The target is a DUF1844 domain-containing protein from unclassified Candidatus Omnitrophota.

Target sequence: MEEEKKNFVPPEPDFTFFVTTLSLQASIALGQIANPATSKTEIDLVQAKFLIDTLGMLQDKTKGNLNDGEYKLLENLLYDLRSIYLSKEKGEKK

The starting design is a 78-residue minibinder: SREELEAQLRFLQSQAVQNALYIFLYKIKRKMAKEDTKLSPEEAAKKVKYYSELIDYYEAEQRDLRRQIAEVEAALAQ

The predicted pose of the binder on its target:
Amino acid sequence: MEEEKKNFVPPEPDFTFFVTTLSLQASIALGQIANPATSKTEIDLVQAKFLIDTLGMLQDKTKGNLNDGEYKLLENLLYDLRSIYLSKEKGEKK
Amino acid sequence: SREELEAQLRFLQSQAVQNALYIFLYKIKRKMAKEDTKLSPEEAAKKVKYYSELIDYYEAEQRDLRRQIAEVEAALAQ
């Protein structure tokens, strides 16, 4: 069978794609994912907090307008990212 | 030239960032398809297969991009 679906078309821009871009950037800033450009793991808690707060702002602005999948995704991303942020903040002090 | 290698490095790095995003996105979409109670089993399986094929494609591209980045970095070091 031929190899179909060589992706010659970018992903559709939807809410999931948008919050994914922010979540990936936050995960990189938290040191959870190596920077894909440099292959280096870096921590920038100021940048991480900004991105997490941005996702929180989006949750507030979109309240009542998300489908179930979108709502659960955003809720889970915020919970996970906030938990990691707090862990990194405390570990840095201790 | 050195300028050409540096421009190629920036381009490859940009592609690596884009591929990482697509891999991350399609893993999320695959998980959502597995958990979507509004999809029939046949619809869910089709989406999971589609996203899995995209993930495999971009992961292979990412491995190739990393190899190319390493080659350009080695050339710049000389």

The target's site combines a helical face (Thr16, Phe17, Thr20, Thr21, Leu24), loops carrying Pro11, Asp14, Pro36 and Ala37, and another helix bearing Gly69 and Leu73. The binder initially meets it with helix 1. All structures and outcomes here are computed predictions, not laboratory measurements. Each design mutates the best one so far, called the incumbent.

## Design 1

Problem: Do Gln18Arg, Leu25Tyr and Tyr57Lys favour binding or disfavour it?

Solution: Neither, the prediction suggests, so the incumbent stays. Tyr25 keeps leucine's contacts with target Pro11, Thr16, Phe17 and Thr20 and adds a hydrogen bond to Asp14. Arg18 makes no lasting contact, while on helix 2 Lys57 grazes target Phe8 and Tyr58 settles against it. These additions bring no net gain.

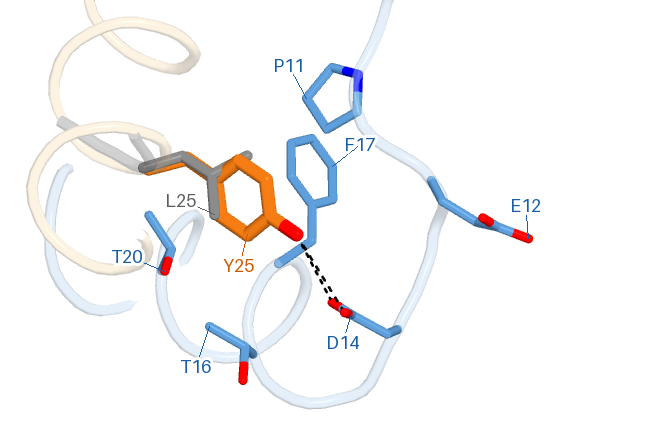
Leu25Tyr, with the old side chain gray, the new one orange, and target residues including Asp14 and Phe17 blue. In every panel, a dashed line is a polar contact in that particular model; the description keeps to bonds found in a majority of the models.

## Design 2

Problem: Would you estimate that Val17Ala and Tyr22Leu strengthen, weaken or preserve binding?

Solution: They weaken it greatly, by this computed estimate, leaving no reliable pose. In the incumbent, Val17 rests on target Pro36 and Ala37, and Tyr22 on Pro11 and Phe17. Shrinking both side chains probably removes needed packing.

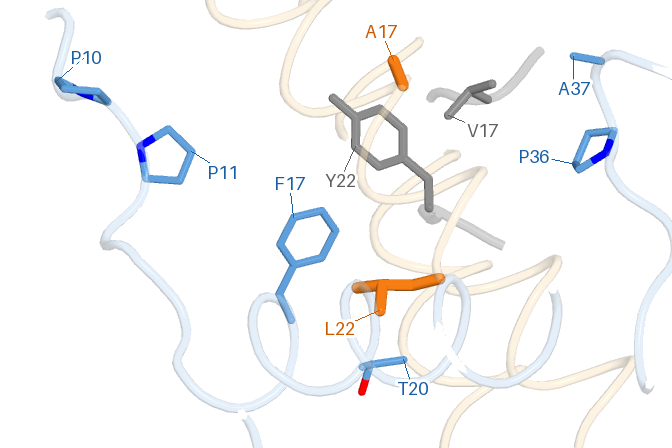
Tyr22Leu and Val17Ala with target Pro11, Phe17, Pro36 and Ala37.

## Design 3

Problem: Characterise the binding outcome of Phe24Leu, Leu25Tyr and Glu61Ile.

Solution: Predicted binding improves, making this the incumbent. Binder Leu24 keeps target Thr20 and Leu24 but gives up Ser23 and Ile33. Tyr25 again hydrogen-bonds to target Asp14, and position 61 on helix 2 has no stable contact before or after. Since Tyr25 also appears in the neutral Design 1, that bond alone may not explain the gain.

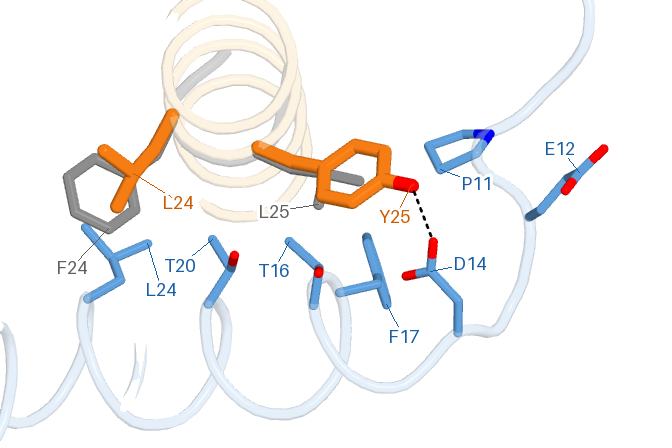
Leu25Tyr and Phe24Leu with target Asp14, Phe17, Thr20 and Leu24.

## Design 4

Problem: Does the Val17Gly, Tyr50Phe variant outperform the incumbent at binding?

Solution: No, it is predicted to underperform badly and cannot be placed with confidence. Glycine removes the side chain that meets target Ala37 and may loosen helix 1. Tyr50, on helix 2, has no steady contact to lose.

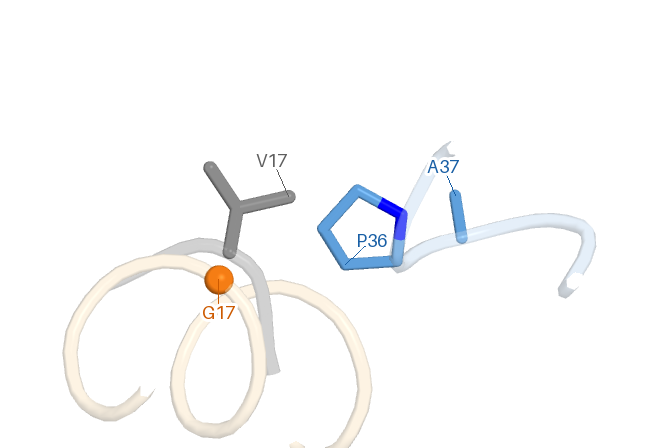
Val17Gly with target Pro36 and Ala37.

## Design 5

Problem: Is the Gln18Arg, Tyr50Phe version a better binder than the incumbent?

Solution: Yes, it is the better binder in prediction, and both mutations carry forward. Phe50, lacking tyrosine's hydroxyl, gains a contact with target Lys6, while position 18 still makes none. Neither mutation is isolated, but the result points to Val17Gly as the likely trouble in Design 4.

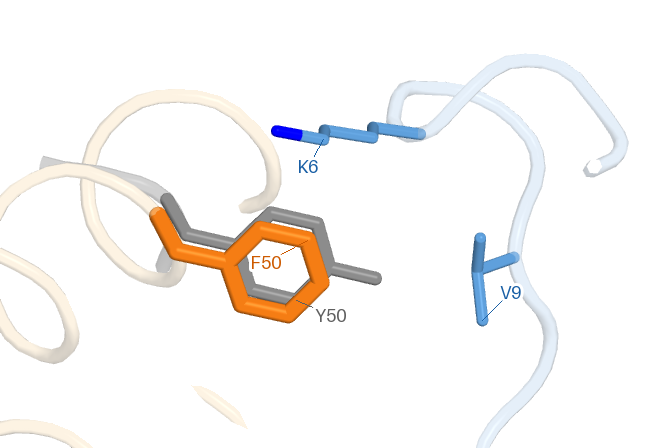
Tyr50Phe with target Lys6 and Val9.

## Design 6

Problem: Do Ala16Asn and Tyr58Phe favour binding or disfavour it?

Solution: They strongly disfavour predicted binding, and no dependable pose emerges. The incumbent's Ala16 only brushes target Pro36, and its Tyr58 skims target Asn7 through Pro10. Such light contacts do not explain so large a loss.

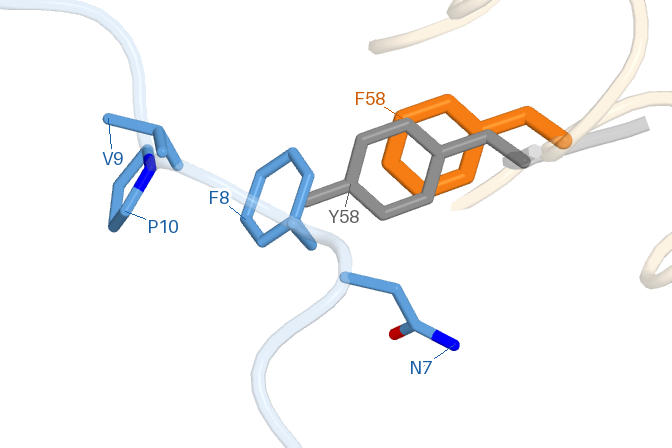
Tyr58Phe with target Asn7, Phe8, Val9 and Pro10.

## Design 7

Problem: Do Tyr25Phe, Met32Ser and Tyr57Phe strengthen, weaken or preserve binding?

Solution: They weaken it sharply, by this prediction, leaving the pose uncertain. Phe25 lacks the hydroxyl that bonds to target Asp14, and serine is much shorter than the methionine lying against Gly69. Either loss could matter. Position 57, beside target Asn7 and Phe8, also loses a hydroxyl.

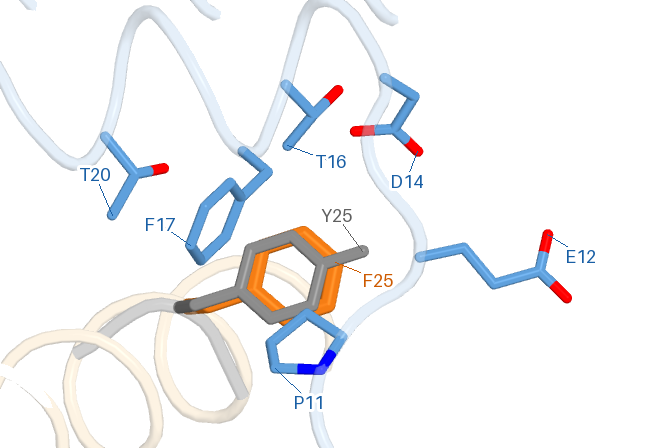
Tyr25Phe with target Pro11, Asp14, Thr16 and Phe17.

## Design 8

Problem: Characterise the binding outcome of Val17Met and Tyr25Trp.

Solution: Modelled binding is severely impaired. The longer Met17 trades target Ala37 for Ile28 and Pro36. Trp25 still covers target Pro11, Thr16 and Phe17 and reaches Thr20, but loses the Asp14 hydrogen bond. Extra bulk may be a poor substitute for these original contacts.

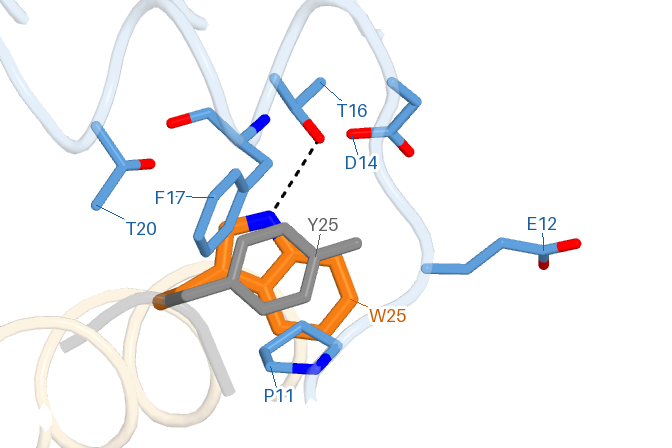
Tyr25Trp with target Pro11, Asp14, Phe17 and Thr20.

## Design 9

Problem: Does the Asn19Ala variant outperform the incumbent at binding?

Solution: Yes, it is predicted to outperform, and becomes the incumbent. Asn19 has no steady partner, whereas Ala19 lies against target Phe8, as binder Gln15 and Arg18 now do. Binder Tyr25 regains target Thr20, although Tyr26 loses Pro11 and its hydrogen bond to the Val9 backbone. Small, nonpolar alanine plausibly lets the Phe8 ring settle against helix 1.

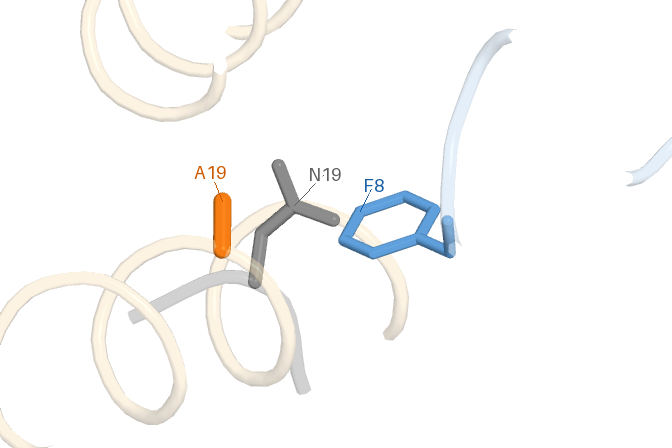
Asn19Ala with target Phe8.

## Design 10

Problem: Is the Leu21Ile, Tyr22Phe, Leu24His version a better binder than the incumbent?

Solution: No, it is predicted to be far poorer. Ile21 keeps target Phe17 and Leu24 but loses Thr20 and Thr21, and binder Lys29 leaves Thr16. Phe22 adds target Val9, and His24 a hydrogen bond to Ser23. Thinner central packing may outweigh those gains.

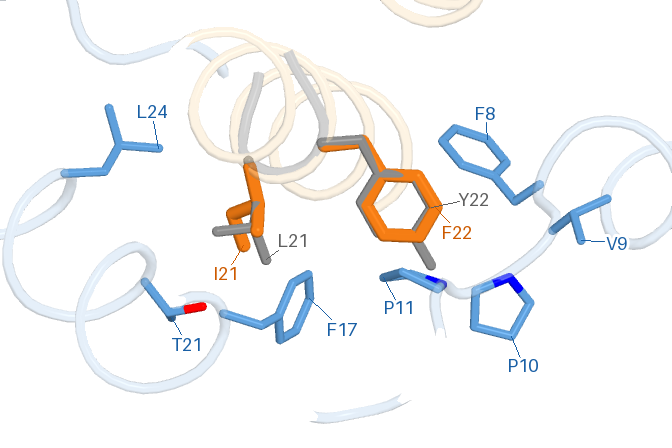
Tyr22Phe and Leu21Ile with target Phe8, Pro11, Phe17, Thr21 and Leu24.

## Design 11

Problem: Do Tyr22Met, Tyr25Trp and Ile28Asp favour binding or disfavour it?

Solution: They heavily disfavour it in the prediction, which finds no trustworthy pose. Met22 removes a ring lying against target Phe8, Pro10, Pro11 and Phe17, and Trp25 removes the hydroxyl serving Asp14. Asp28 puts a charge where isoleucine meets target Thr20 and Leu73. All three could contribute.

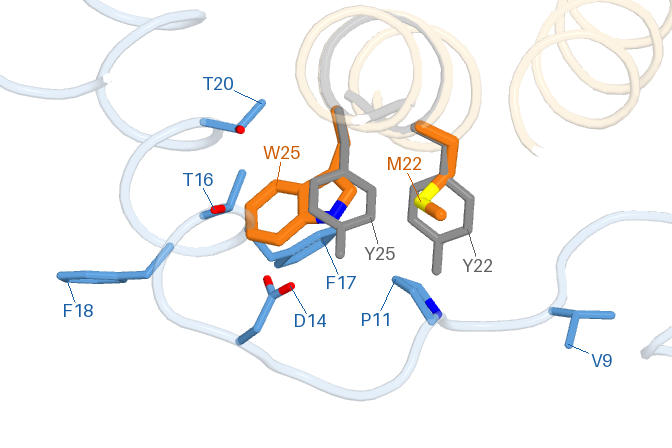
Tyr25Trp and Tyr22Met, laid onto the incumbent's pose, with target Pro11, Asp14 and Phe17.

## Design 12

Problem: Would you estimate that Ala19Leu, Leu24Arg and Glu35Lys strengthen, weaken or preserve binding?

Solution: They weaken it greatly, by this computed estimate. Leu19 keeps target Phe8, Arg24 adds hydrogen bonds to Ser23 and Ser27, and Tyr26 regains Pro11. However, Lys35 loses glutamate's faint contact with target Lys72, and Lys29 leaves Thr16. Like charges near Lys72, or a charge beside target Leu24, may be costly.

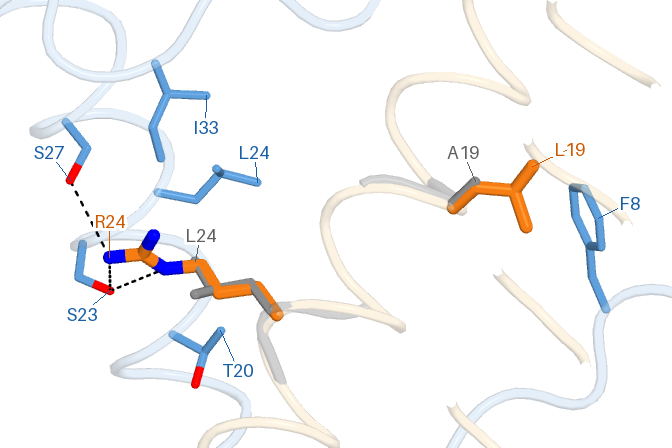
Leu24Arg and Ala19Leu with target Phe8, Ser23, Leu24 and Ser27.

## Design 13

Problem: Characterise the binding outcome of Arg18Gln and Leu21Phe.

Solution: Predicted binding is greatly impaired. Gln18 keeps target Phe8, but Phe21 loses target Leu24, and binder Lys29 slips off Thr16. The rigid ring probably fits this helical face less well than leucine.

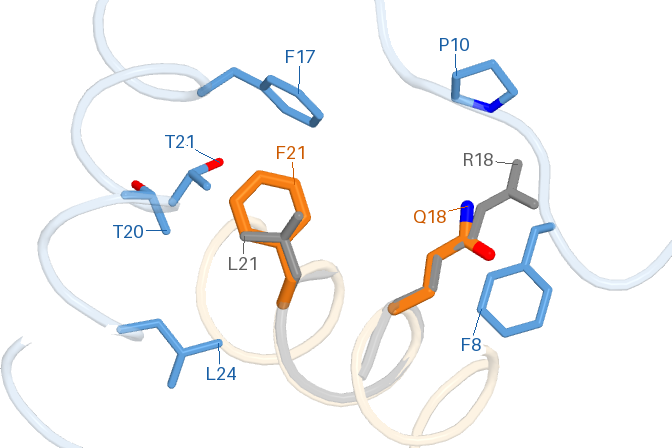
Leu21Phe and Arg18Gln with target Phe8, Phe17, Thr21 and Leu24.

## Design 14

Problem: Does the Ala16Ile, Tyr22His, Ile61Gly variant outperform the incumbent?

Solution: No, its modelled binding falls far short. His22 merely grazes target Pro10 and Pro11, and Gly61 loses isoleucine's contacts with Asn7 and Phe8. Binder Gln15 and Arg18 also leave Phe8, and Tyr25 leaves Thr20. New packing by Ile16 on target Pro36 and Tyr57 on Phe8 apparently cannot replace the lost nonpolar surface.

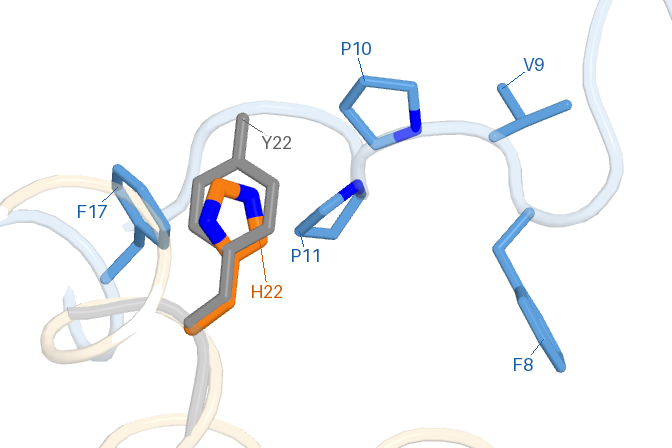
Tyr22His with target Phe8, Pro10, Pro11 and Phe17.

## Design 15

Problem: Is the Ala19Thr, Tyr57Phe, Ala60Gly version a better binder than the incumbent?

Solution: No, it is predicted to be poorer. Binder positions 15, 18 and 19 lose target Phe8, and Tyr22 loses Pro10, suggesting that threonine suits this spot less than alanine. Phe57 reaches Phe8 but drops its hydrogen bond to the target's Asn7 backbone, while Tyr26 gains one to Val9. Position 60 stays out of contact.

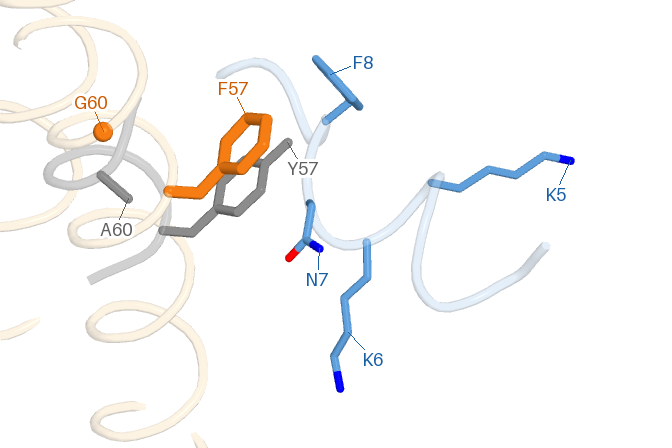
Tyr57Phe and Ala60Gly with target Lys6, Asn7 and Phe8.

## Design 16

Problem: Do Ala19Gln and Met32Ala favour binding or disfavour it?

Solution: They strongly disfavour predicted binding, and the pose shifts. Ala32 no longer reaches target Gly69, binder positions 15, 18 and 19 release Phe8, and Val17 leaves Ala37. Binder Tyr26 picks up Val9 and Pro11, and Tyr57 picks up Phe8, but losses spread along helix 1 seem to dominate.

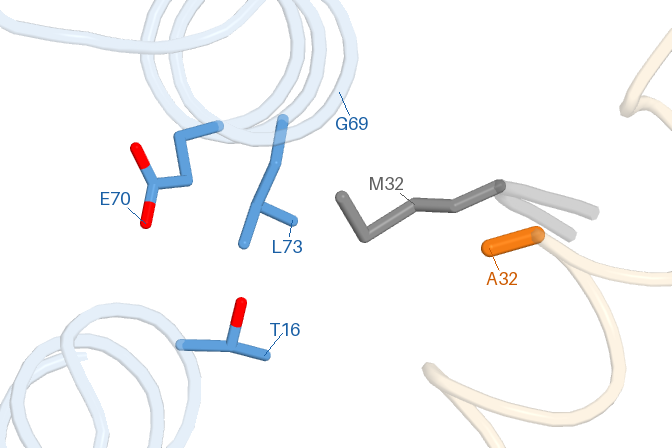
Met32Ala with target Thr16, Gly69 and Leu73.

## Design 17

Problem: Do Arg18Lys, Lys46Ala and Tyr57Phe strengthen, weaken or preserve binding?

Solution: They preserve it, by this prediction, and the incumbent stays. Lys18 meets target Phe8 as arginine does, and position 46 contacts nothing steadily. Phe57 stays against target Asn7 without the backbone hydrogen bond, which therefore looks dispensable. This shifts suspicion in Designs 7 and 15 toward their other mutations.

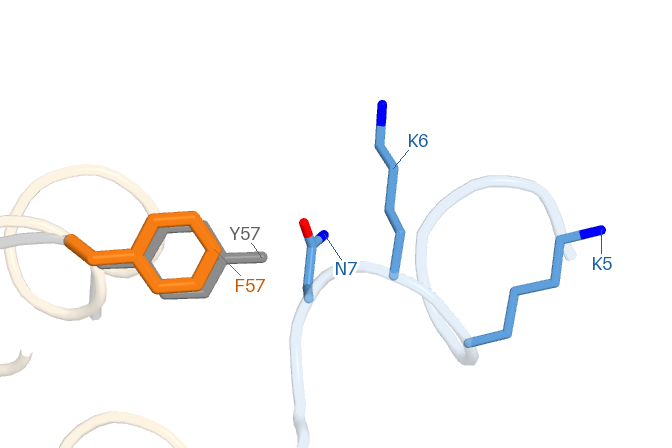
Tyr57Phe with target Lys5, Lys6 and Asn7.

## Design 18

Problem: Characterise the binding outcome of Leu21Arg.

Solution: Computed binding is severely impaired. Arg21 keeps target Thr21 and Leu24 but loses Phe17 and Thr20, and binder Tyr25 also loses Thr20. This lone mutation suggests that the largely nonpolar centre of the site poorly accommodates a long, charged side chain.

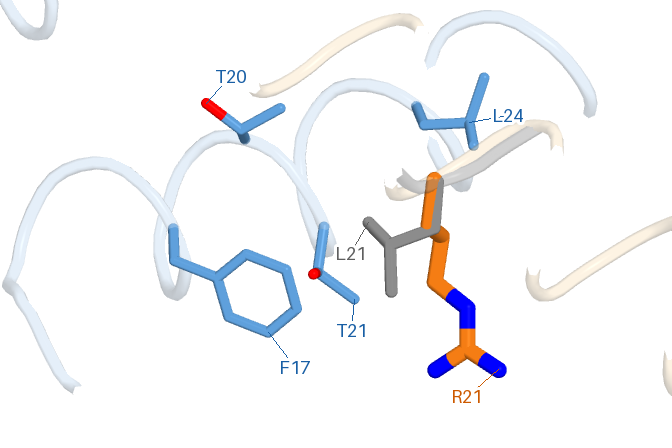
Leu21Arg with target Phe17, Thr20, Thr21 and Leu24.

## Design 19

Problem: Does the Lys29Tyr, Tyr57His variant outperform the incumbent at binding?

Solution: No, it is predicted to underperform by a wide margin. Tyr29 keeps target Thr16 but replaces the Asp14 salt bridge with a hydrogen bond. His57 still bonds to the target's Asn7 backbone but loses its packing there. The missing charge pair is a plausible cause, though either mutation may contribute.

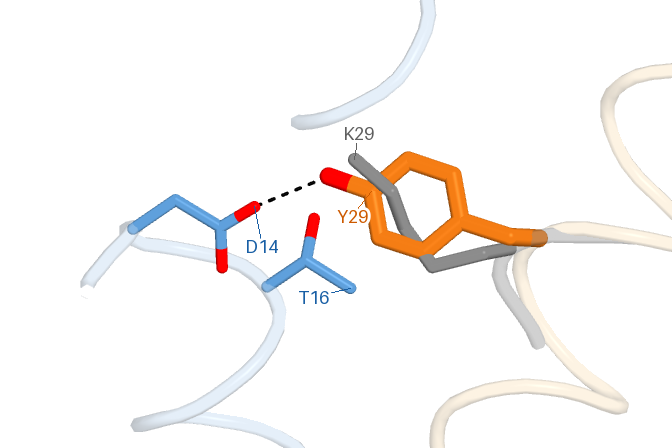
Lys29Tyr with target Asp14 and Thr16.

## What the target wants

The best design overall is Design 9, carrying Gln18Arg, Asn19Ala, Phe24Leu, Leu25Tyr, Tyr50Phe and Glu61Ile. It is predicted to bind far better than the start, with a confidently modelled interface.

Final sequence: SREELEAQLRFLQSQAVRAALYILYYKIKRKMAKEDTKLSPEEAAKKVKFYSELIDYYEAIQRDLRRQIAEVEAALAQ

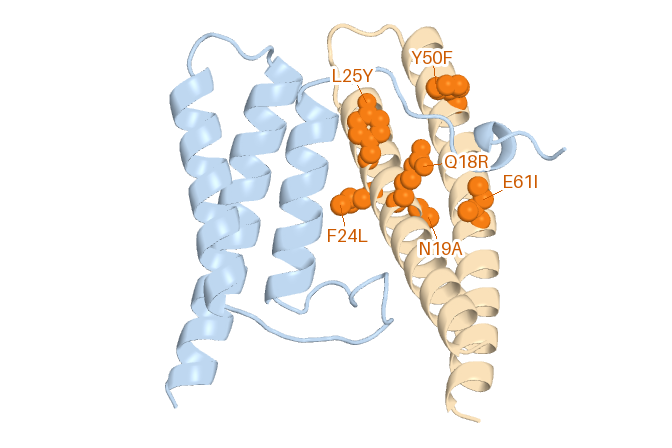
The final complex, with the target pale blue, the binder pale orange and the mutated side chains as orange spheres.

The predictions favour a binder whose helix 1 lays a nonpolar face across target Phe17, Thr20 and Leu24. Single mutations give the clearest evidence, supporting binder Leu21 at the centre and Ala19 against target Phe8.

Combined mutations suggest the rest. On the binder, they favour Val17 beside target Ala37, a tyrosine ring at 22 against Pro10 and Pro11, and nonpolar Leu24, Ile28 and Met32 along the target's helices. Target Asp14 appears best served by both a Tyr25 hydrogen bond and a Lys29 salt bridge. On helix 2, Tyr57, Tyr58 and Ile61 cover target Asn7 through Val9, with phenylalanine tolerated at 57.

Designs fare worse in prediction when they resize binder position 17, put larger residues at 19, reshape Leu21, shorten Met32, or bring charge to 21, 24 or 28. An added hydrogen bond is no guarantee of improvement, so the predictions favour keeping the close nonpolar fit intact.